# Antibody mutations at the SGF29 C-terminal domain

The target is an SGF29 C-terminal domain-containing protein from Mucoromycotina: MLQPRNVIAVHEADEIHGAEISVGNDVLALYPGTTCFYKATVITPPSKNKDTNYLSSYKVQFEDDNDQVKYVLARNVLEVPKPK

The starting binder is an antibody Fv: VH: QVQLTESGPGLVAPSQSLSITCTVSGFSLSDYRVHWVRQPPGKGLEWLVVITSRGNARYNSALKSRLSISKDNSKSQVFLKMNSLQTDDTAMYYCARGNVMDYWGQGTTLTVSS VL: DIELTQSPATLSVTPGDSVSLSCRASQSVEQVLHWYQQKSHESPRLLIKYADTLESGIPSRFSGSGSGTDFTLSINSVETEDFGMYFCQQSLYSQRTFGGGTKLEIK

Here is the predicted structure of the unmutated complex.
């Protein structure tokens, strides 16, 4: 069961599409093959991605999937709202 | 201010168990993973275990049979237990926050001696 | 498990020298390699994350490079406050490992 903290409103994500999320930042990323976003850390942003099989994608490391590394399309990677 | 503070028994006899606590402030354990890392006197760093923000644990495979980790988010505390202590478990024990360990506690010394 | 081999074990320098510290992985860790500094009687401090990204608040004389199996931490113009131990650490695999460390000491 997903925890509520792993869901971000889609329309807020659209407002930040112009800025690339930096290496080492925590994000919510659409887990491949699912409809759900899970916490991950940015390893490589799209501008630095050298793998031509994964254009326009972030390379991220998922927290709770045994630290597995996956590529996720940039539109499916959302910045976590900053806590106070 | 992000802070982590380790507390433990200081001195423990061989074959006994270690219980140490990491108390955190300035962030929520529901948002950040926490690691335990130890350092024997004059030696390097050894990663022990991580507990993720959702409560899942990953252990150093060489020590897994002797380690357990848990946390209480409402108390802002992470708990490490290590069984069957021997003298070579003598070390400084640190807790550290985040995937890349950007904040560390000051550490707590454990001495295992008769 | 991934073994990280740091060299040299000890590096003796005069303040103002520029130095490079090596970390070699037994198999590829891609760019998921981090560097920490530990001064005498202190906790480790994160310097460089993901091979080449400087942590906020770390002086720009520190830099990192490399990917795969070979990584370098560089310090341009060592200052007296830089003496201490330096450790690399990989987190590509769940079995996180540290290198054995390089001691940077005054000549």
């Amino acid at each position: 069961m997903l925890q509520p903290r792993n869901v971000i409103a889609v329309h807020e994500a659209d407002e930040i599409h112009g800025a690339e999320i930096s290496v080492g930042n925590d994000v919510l990323a659409l887990y491949p093959g699912t409809t759900c976003f899970y916490k991950a850390t940015v390893i490589t942003p799209p501008s630095k991605n050298k793998d031509t099989n994964y254009l326009s994608s972030y390379k991220v490391q998922f927290e709770d999937d045994n630290d597995q590394v996956k590529y996720v399309l940039a539109r499916n990677v959302l910045e976590v709202p900053k806590p106070k | 201010q992000v802070q982590l503070t380790e507390s433990g028994p200081g001195l423990v006899a061989p074959s006994q168990s270690l219980s140490i606590t990491c108390t955190v402030s300035g962030f929520s354990l529901s948002d950040y993973r926490v690691h335990w890392v130890r350092q024997p006197p004059g030696k390097g760093l050894e990663w022990l275990v991580v507990i993720t923000s959702r409560g899942n644990a990953r252990y150093n495979s060489a020590l897994k049979s002797r380690l357990s980790i848990s946390k209480d988010n409402s108390k802002s505390q992470v708990f490490l237990k290590m069984n069957s202590l021997q003298t070579d478990d003598t070390a400084m024990y640190y807790c550290a926050r985040g995937n890349v360990m950007d904040y560390w506690g000051q550490g707590t010394t454990l001495t295992v001696s008769s | 498990d991934i073994e990280l081999t740091q060299s040299p074990a000890t590096l003796s320098v005069t303040p103002g020298d520029s130095v490079s510290l090596s970390c070699r992985a037994s198999q590829s860790v891609e760019q998921v390699l981090h560097w920490y500094q530990q001064k005498s009687h202190e906790s480790p401090r994160l310097l460089i994350k993901y091979a080449d990204t400087l942590e906020s608040g770390i002086p720009s004389r520190f830099s990192g490079s490399g990917s795969g199996t070979d990584f370098t931490l560089s310090i341009n113009s060592v200052e007296t406050e830089d003496f201490g131990m330096y450790f690399c650490q990989q987190s590509l695999y769940s079995q996180r490992t540290f290198g054995g460390g390089t001691k940077l000491e005054i000549k």

Heavy- and light-chain residues carry the prefixes H: and L: and are numbered sequentially along each chain. Target residues have no prefix.

The site spans strands and loops. Glu63, Asp64, Asn66 and Asp67 form an acidic, polar stretch, while Val23, Gly24, Ile43 and Val69 offer nonpolar surface. Asp26, Lys39, Thr41, Thr44, Lys59 and Gln61 add further polar groups.

All structures and binding effects described here are computed, not measured. Each mutant is compared with the parent sequence, meaning the best design up to that point.

## 1. L:Tyr50 to His and L:Leu92 to Gln

This mutant is predicted to bind far more weakly. In the parent, L:Tyr50 lies against Val23, Gly24 and Ile43, and the L:Leu92 backbone hydrogen-bonds to Gln61. The mutant cannot be placed reliably on the target, so the two effects remain unseparated.

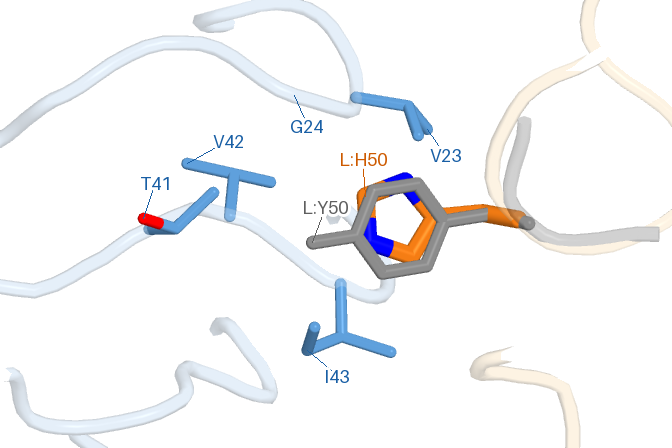
L:Tyr50 to His near Val23, Gly24 and Ile43, with the old side chain gray, the new one orange and target residues blue. Dashes in these pictures mark polar contacts in a single prediction; the text follows the consensus of the predictions, so the two can differ.

## 2. H:Arg58 to Lys

Predicted binding is essentially unchanged. Lysine keeps both the positive charge and the hydrogen bond to Asn66, so either donor seems to serve. The parent keeps arginine.

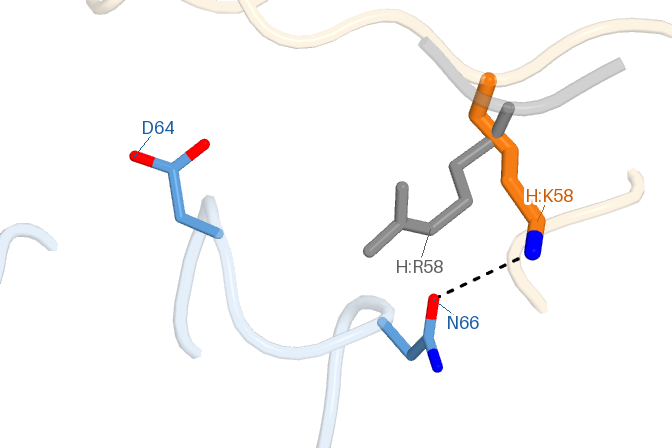
H:Arg58 to Lys beside Asp64 and Asn66.

## 3. L:Glu30 to Leu, L:Gln31 to Tyr and L:Ser91 to Asp

The result is a large predicted loss, with no dependable binding geometry. Leucine cannot reproduce the L:Glu30 salt bridge to Lys59. Tyrosine replaces a glutamine that rests against Ile43 and hydrogen-bonds to Thr44 and Lys59, and aspartate adds charge where the L:Ser91 backbone bonds to Gln61. Any of these could contribute.

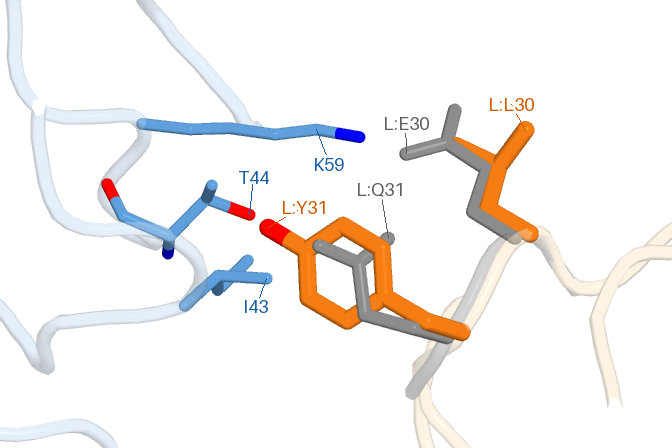
L:Gln31 to Tyr and L:Glu30 to Leu, overlaid on the parent's pose near Ile43, Thr44 and Lys59.

## 4. H:Arg33 to Asn, L:Gln31 to Met and L:Val32 to Tyr

This is a much poorer predicted binder, and its position on the target is uncertain. Neutral asparagine cannot replace the salt bridges from H:Arg33 to Glu63 and Asp67. Methionine lacks the amide that L:Gln31 uses for hydrogen bonding, and tyrosine adds bulk where L:Val32 meets Ile43. No one mutation can be singled out.

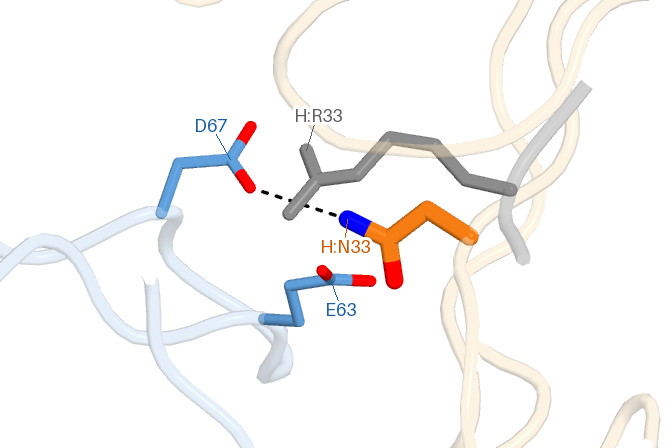
H:Arg33 to Asn beside Glu63 and Asp67.

## 5. L:Ser94 to Asp

This mutation alone is predicted to weaken binding greatly. The serine hydrogen-bonds to Asp67 and the Asn66 backbone, whereas the mutant has no trustworthy pose. A carboxylate cannot donate those bonds and probably repels Asp67.

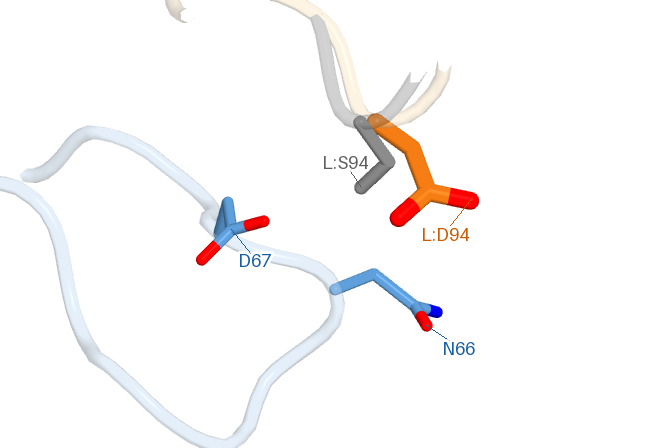
L:Ser94 to Asp beside Asn66 and Asp67.

## 6. L:Tyr50 to His and L:Ser94 to Gly

The pair gives a predicted loss. Histidine still covers Val23 and Gly24 but no longer reaches Ile43, and L:Gln31 loses its hold on Ile43, Thr44 and Lys59. Glycine gives up the serine's hydrogen bonds and only grazes Asn66 and Asp67. New packing between H:Arg58 and Asn66 apparently does not compensate.

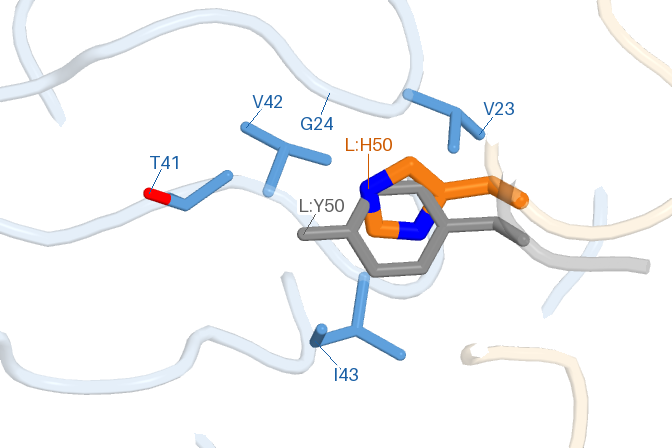
L:Tyr50 to His near Val23, Gly24 and Ile43.

## 7. L:Tyr50 to Asn and L:Arg96 to Leu

Predicted binding is far weaker, and no convincing complex emerges. The mutant removes both the ring over the Val23 patch and the charge that pairs L:Arg96 with Asp67.

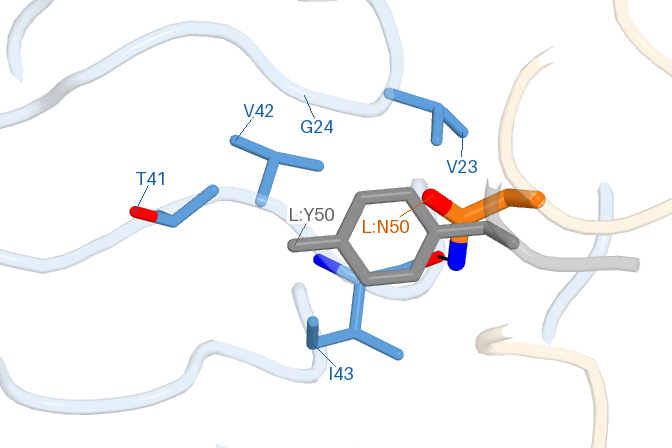
L:Tyr50 to Asn near Val23, Gly24 and Ile43.

## 8. L:Tyr50 to Asn

On its own, this mutation is predicted to weaken binding. Asparagine reaches only Val23, and L:Gln31 sheds the same contacts as in mutant 6. A large ring here thus seems both to cover the patch and to help seat L:Gln31. The steeper loss in mutant 7 suggests that L:Arg96 matters too.

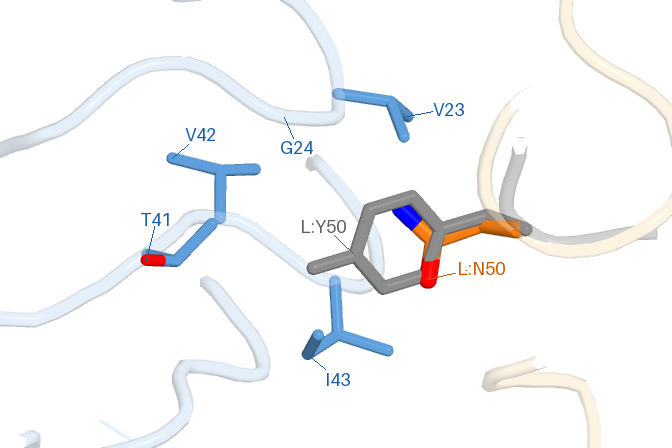
L:Tyr50 to Asn facing Val23, Gly24 and Ile43.

## 9. H:Arg54 to Tyr

The mutant is predicted to bind about as well as the parent. The salt bridge to Asp64 goes, but tyrosine lies against Asp64 and Lys39 and hydrogen-bonds to the Lys39 backbone. H:Asp31 also gains a salt bridge to Lys39, and the exchanges appear to balance. Arginine stays.

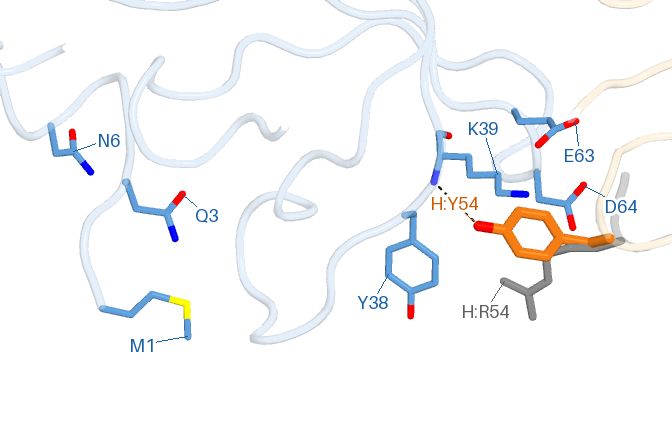
H:Arg54 to Tyr near Lys39, Glu63 and Asp64.

## 10. H:Thr52 to Leu

This mutant is predicted to bind far more tightly and becomes the parent sequence. Leucine gives up the threonine's hydrogen bond to Asp64 and keeps the packing against Glu63, whose aliphatic stem may suit a larger nonpolar neighbor.

The surrounding interface shifts. H:Ser53 gains a hydrogen bond to Lys39, L:Gln31 settles against Lys59, and L:Val32 moves from Ile43 to Gln61. The bonds from L:Leu92 to Gln61 and from L:Ser94 to Asp67 disappear. Better overall seating is plausible, though the contacts do not fully explain so large a gain.

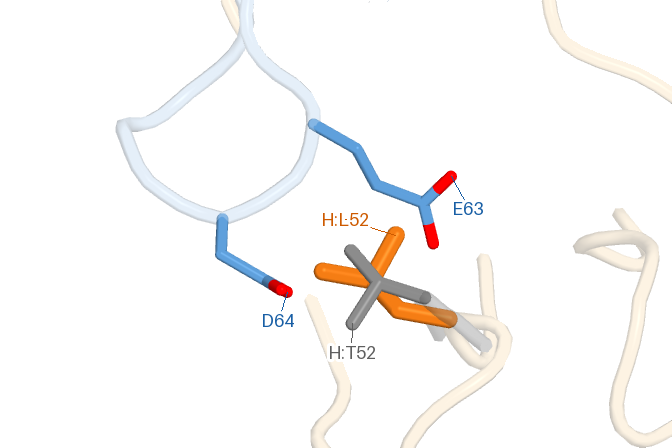
H:Thr52 to Leu beside Glu63 and Asp64.

## 11. H:Arg58 to Lys and L:Ser94 to Gly

Together these give a predicted gain, and both carry forward. Lysine preserves the hydrogen bond to Asn66. L:Ser94 has no stable contact in this parent, while glycine bonds to Asn66 backbone to backbone, perhaps because it lets the loop approach closely. The neutral result of mutant 2 points toward glycine, but that comparison uses a different parent. The gain comes despite H:Arg54 nearing the like-charged Arg5.

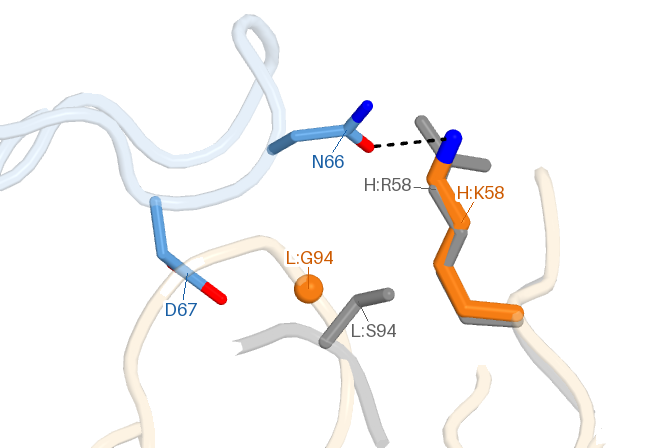
H:Arg58 to Lys and L:Ser94 to Gly near Asn66 and Asp67.

## 12. H:Arg54 to Ala and L:Gln31 to Tyr

A large predicted loss follows, leaving the pose unresolved. Alanine removes the Arg5 repulsion, but also the Asp64 salt bridge and the contacts with Gln3. Tyrosine again displaces the glutamine that links Ile43, Thr44 and Lys59. Every L:Gln31 replacement so far fares badly, although always alongside other mutations.

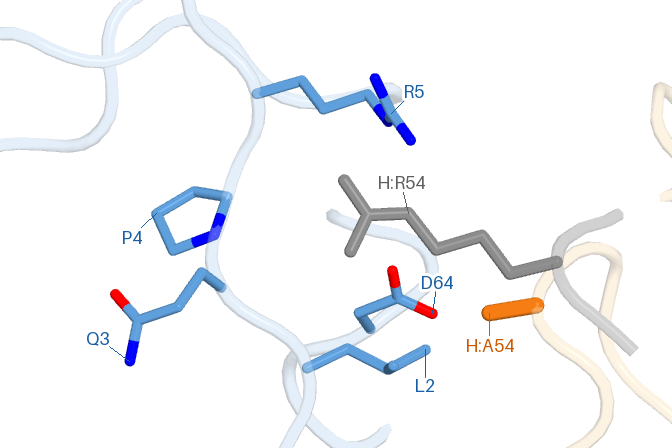
H:Arg54 to Ala near Gln3, Arg5 and Asp64.

## 13. L:Leu92 to Ser

The mutant is a poorer predicted binder. Leucine only brushes Gln61, Asp67 and Val69, and serine makes no lasting contact, while L:Gly94 gains a backbone hydrogen bond to Asp67. These contacts do not explain the loss; leucine may help shape the loop.

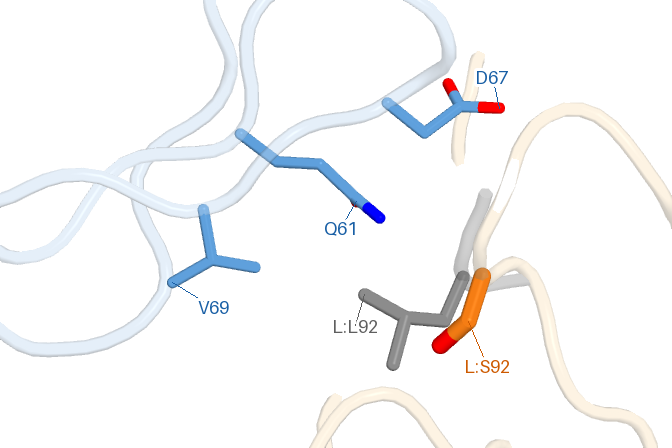
L:Leu92 to Ser near Gln61, Asp67 and Val69.

## 14. H:Tyr32 to Arg, L:Glu30 to Ala and L:Gly94 to Leu

This combination is predicted to bind much more weakly. Arginine forms a salt bridge to Asp26, which tyrosine scarcely reaches. However, alanine abandons both Lys59 and Val69, leucine loses the glycine's backbone bond to Asn66, and the H:Ser53 backbone lets go of Glu63. The losses seem to outweigh the new charge pair.

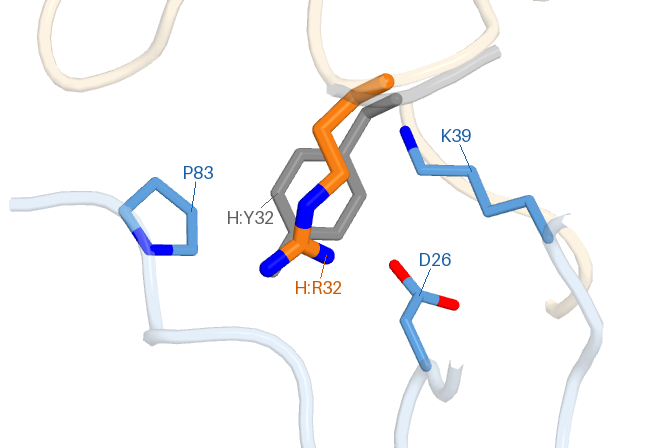
H:Tyr32 to Arg near Asp26, Lys39 and Pro83.

## 15. L:Arg96 to Lys

There is no clear change in predicted binding, and the parent keeps arginine. Lysine maintains the salt bridge to Asp67, with small adjustments nearby. Alongside mutant 7, this suggests that positive charge matters more here than the group carrying it.

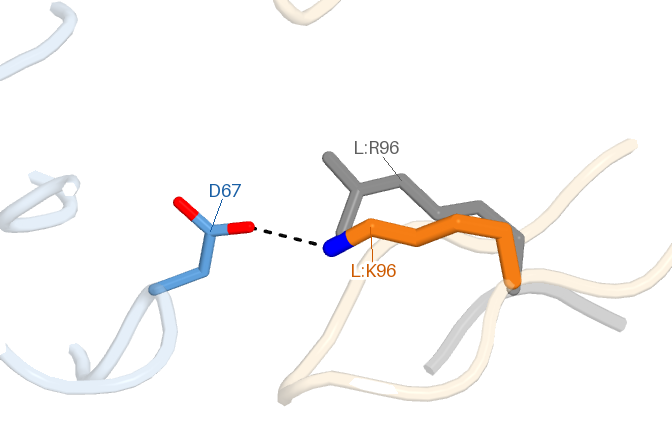
L:Arg96 to Lys beside Asp67.

## 16. H:Tyr32 to Lys, L:Glu30 to Met and L:Tyr50 to Phe

These mutations are predicted to strengthen binding, and all are kept. Lysine adds a salt bridge to Asp26. Methionine gives up the Lys59 salt bridge but, unlike alanine, stays against Val69. Phenylalanine loses the tyrosine's hydrogen bond to Gln61 yet still covers Val23, Gly24, Thr41 and Ile43. The new charge pair with preserved packing may account for the gain, though no mutation is isolated.

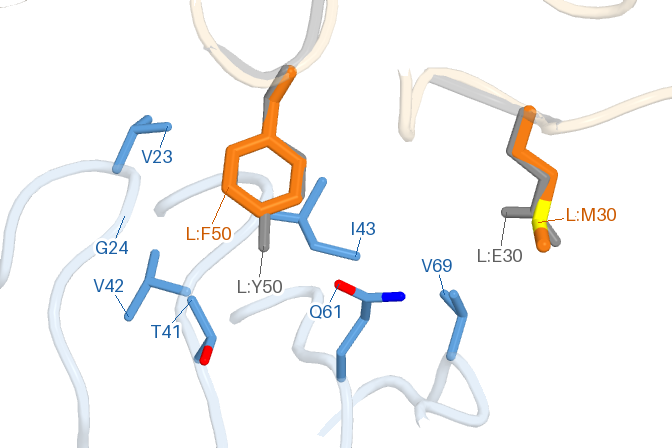
L:Tyr50 to Phe and L:Glu30 to Met near Val23, Gly24, Thr41, Ile43, Gln61 and Val69.

## The resulting design

Mutant 16 is the best design overall, a far better predicted binder than the start, with a confidently modelled interface. It carries H:Lys32, H:Leu52, H:Lys58, L:Met30, L:Phe50 and L:Gly94.

Final sequence: VH: QVQLTESGPGLVAPSQSLSITCTVSGFSLSDKRVHWVRQPPGKGLEWLVVILSRGNAKYNSALKSRLSISKDNSKSQVFLKMNSLQTDDTAMYYCARGNVMDYWGQGTTLTVSS VL: DIELTQSPATLSVTPGDSVSLSCRASQSVMQVLHWYQQKSHESPRLLIKFADTLESGIPSRFSGSGSGTDFTLSINSVETEDFGMYFCQQSLYGQRTFGGGTKLEIK

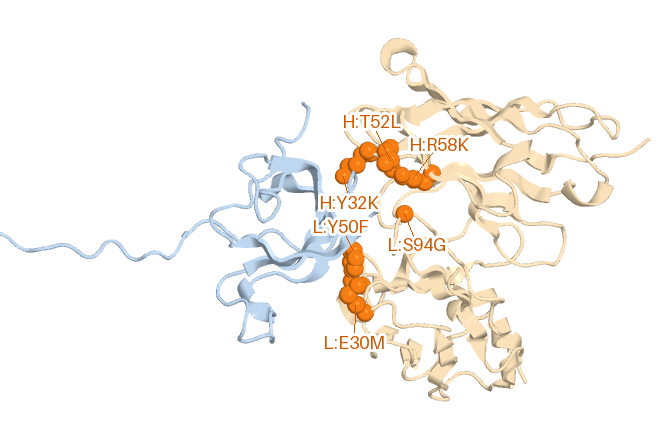
The whole final complex, with the target pale blue, the binder pale orange and side chains that differ from the start as orange spheres.

## What the target wants from a binder

Along the acidic stretch, the predictions favor positive charge from H:Arg33 toward Glu63 and Asp67, and arginine or lysine at L:96 toward Asp67. The clearest single gain is nonpolar leucine at H:52 against Glu63. Asn66 suits a donor at H:58 and, with H:Leu52 present, glycine at L:94. H:54 accepts arginine or tyrosine.

Elsewhere they favor phenylalanine or tyrosine at L:50 over Val23, Gly24 and Ile43, with L:Gln31 bonding to Thr44 and Lys59. Lysine at H:32 for Asp26 and a long side chain at L:30 for Val69 have support only in combination.

The predictions argue against an acid at L:94, a smaller polar residue at L:50 and serine in place of L:Leu92. Replacing L:Gln31 or removing the charge at H:33 or L:96 also looks risky, although that evidence comes from combined mutations.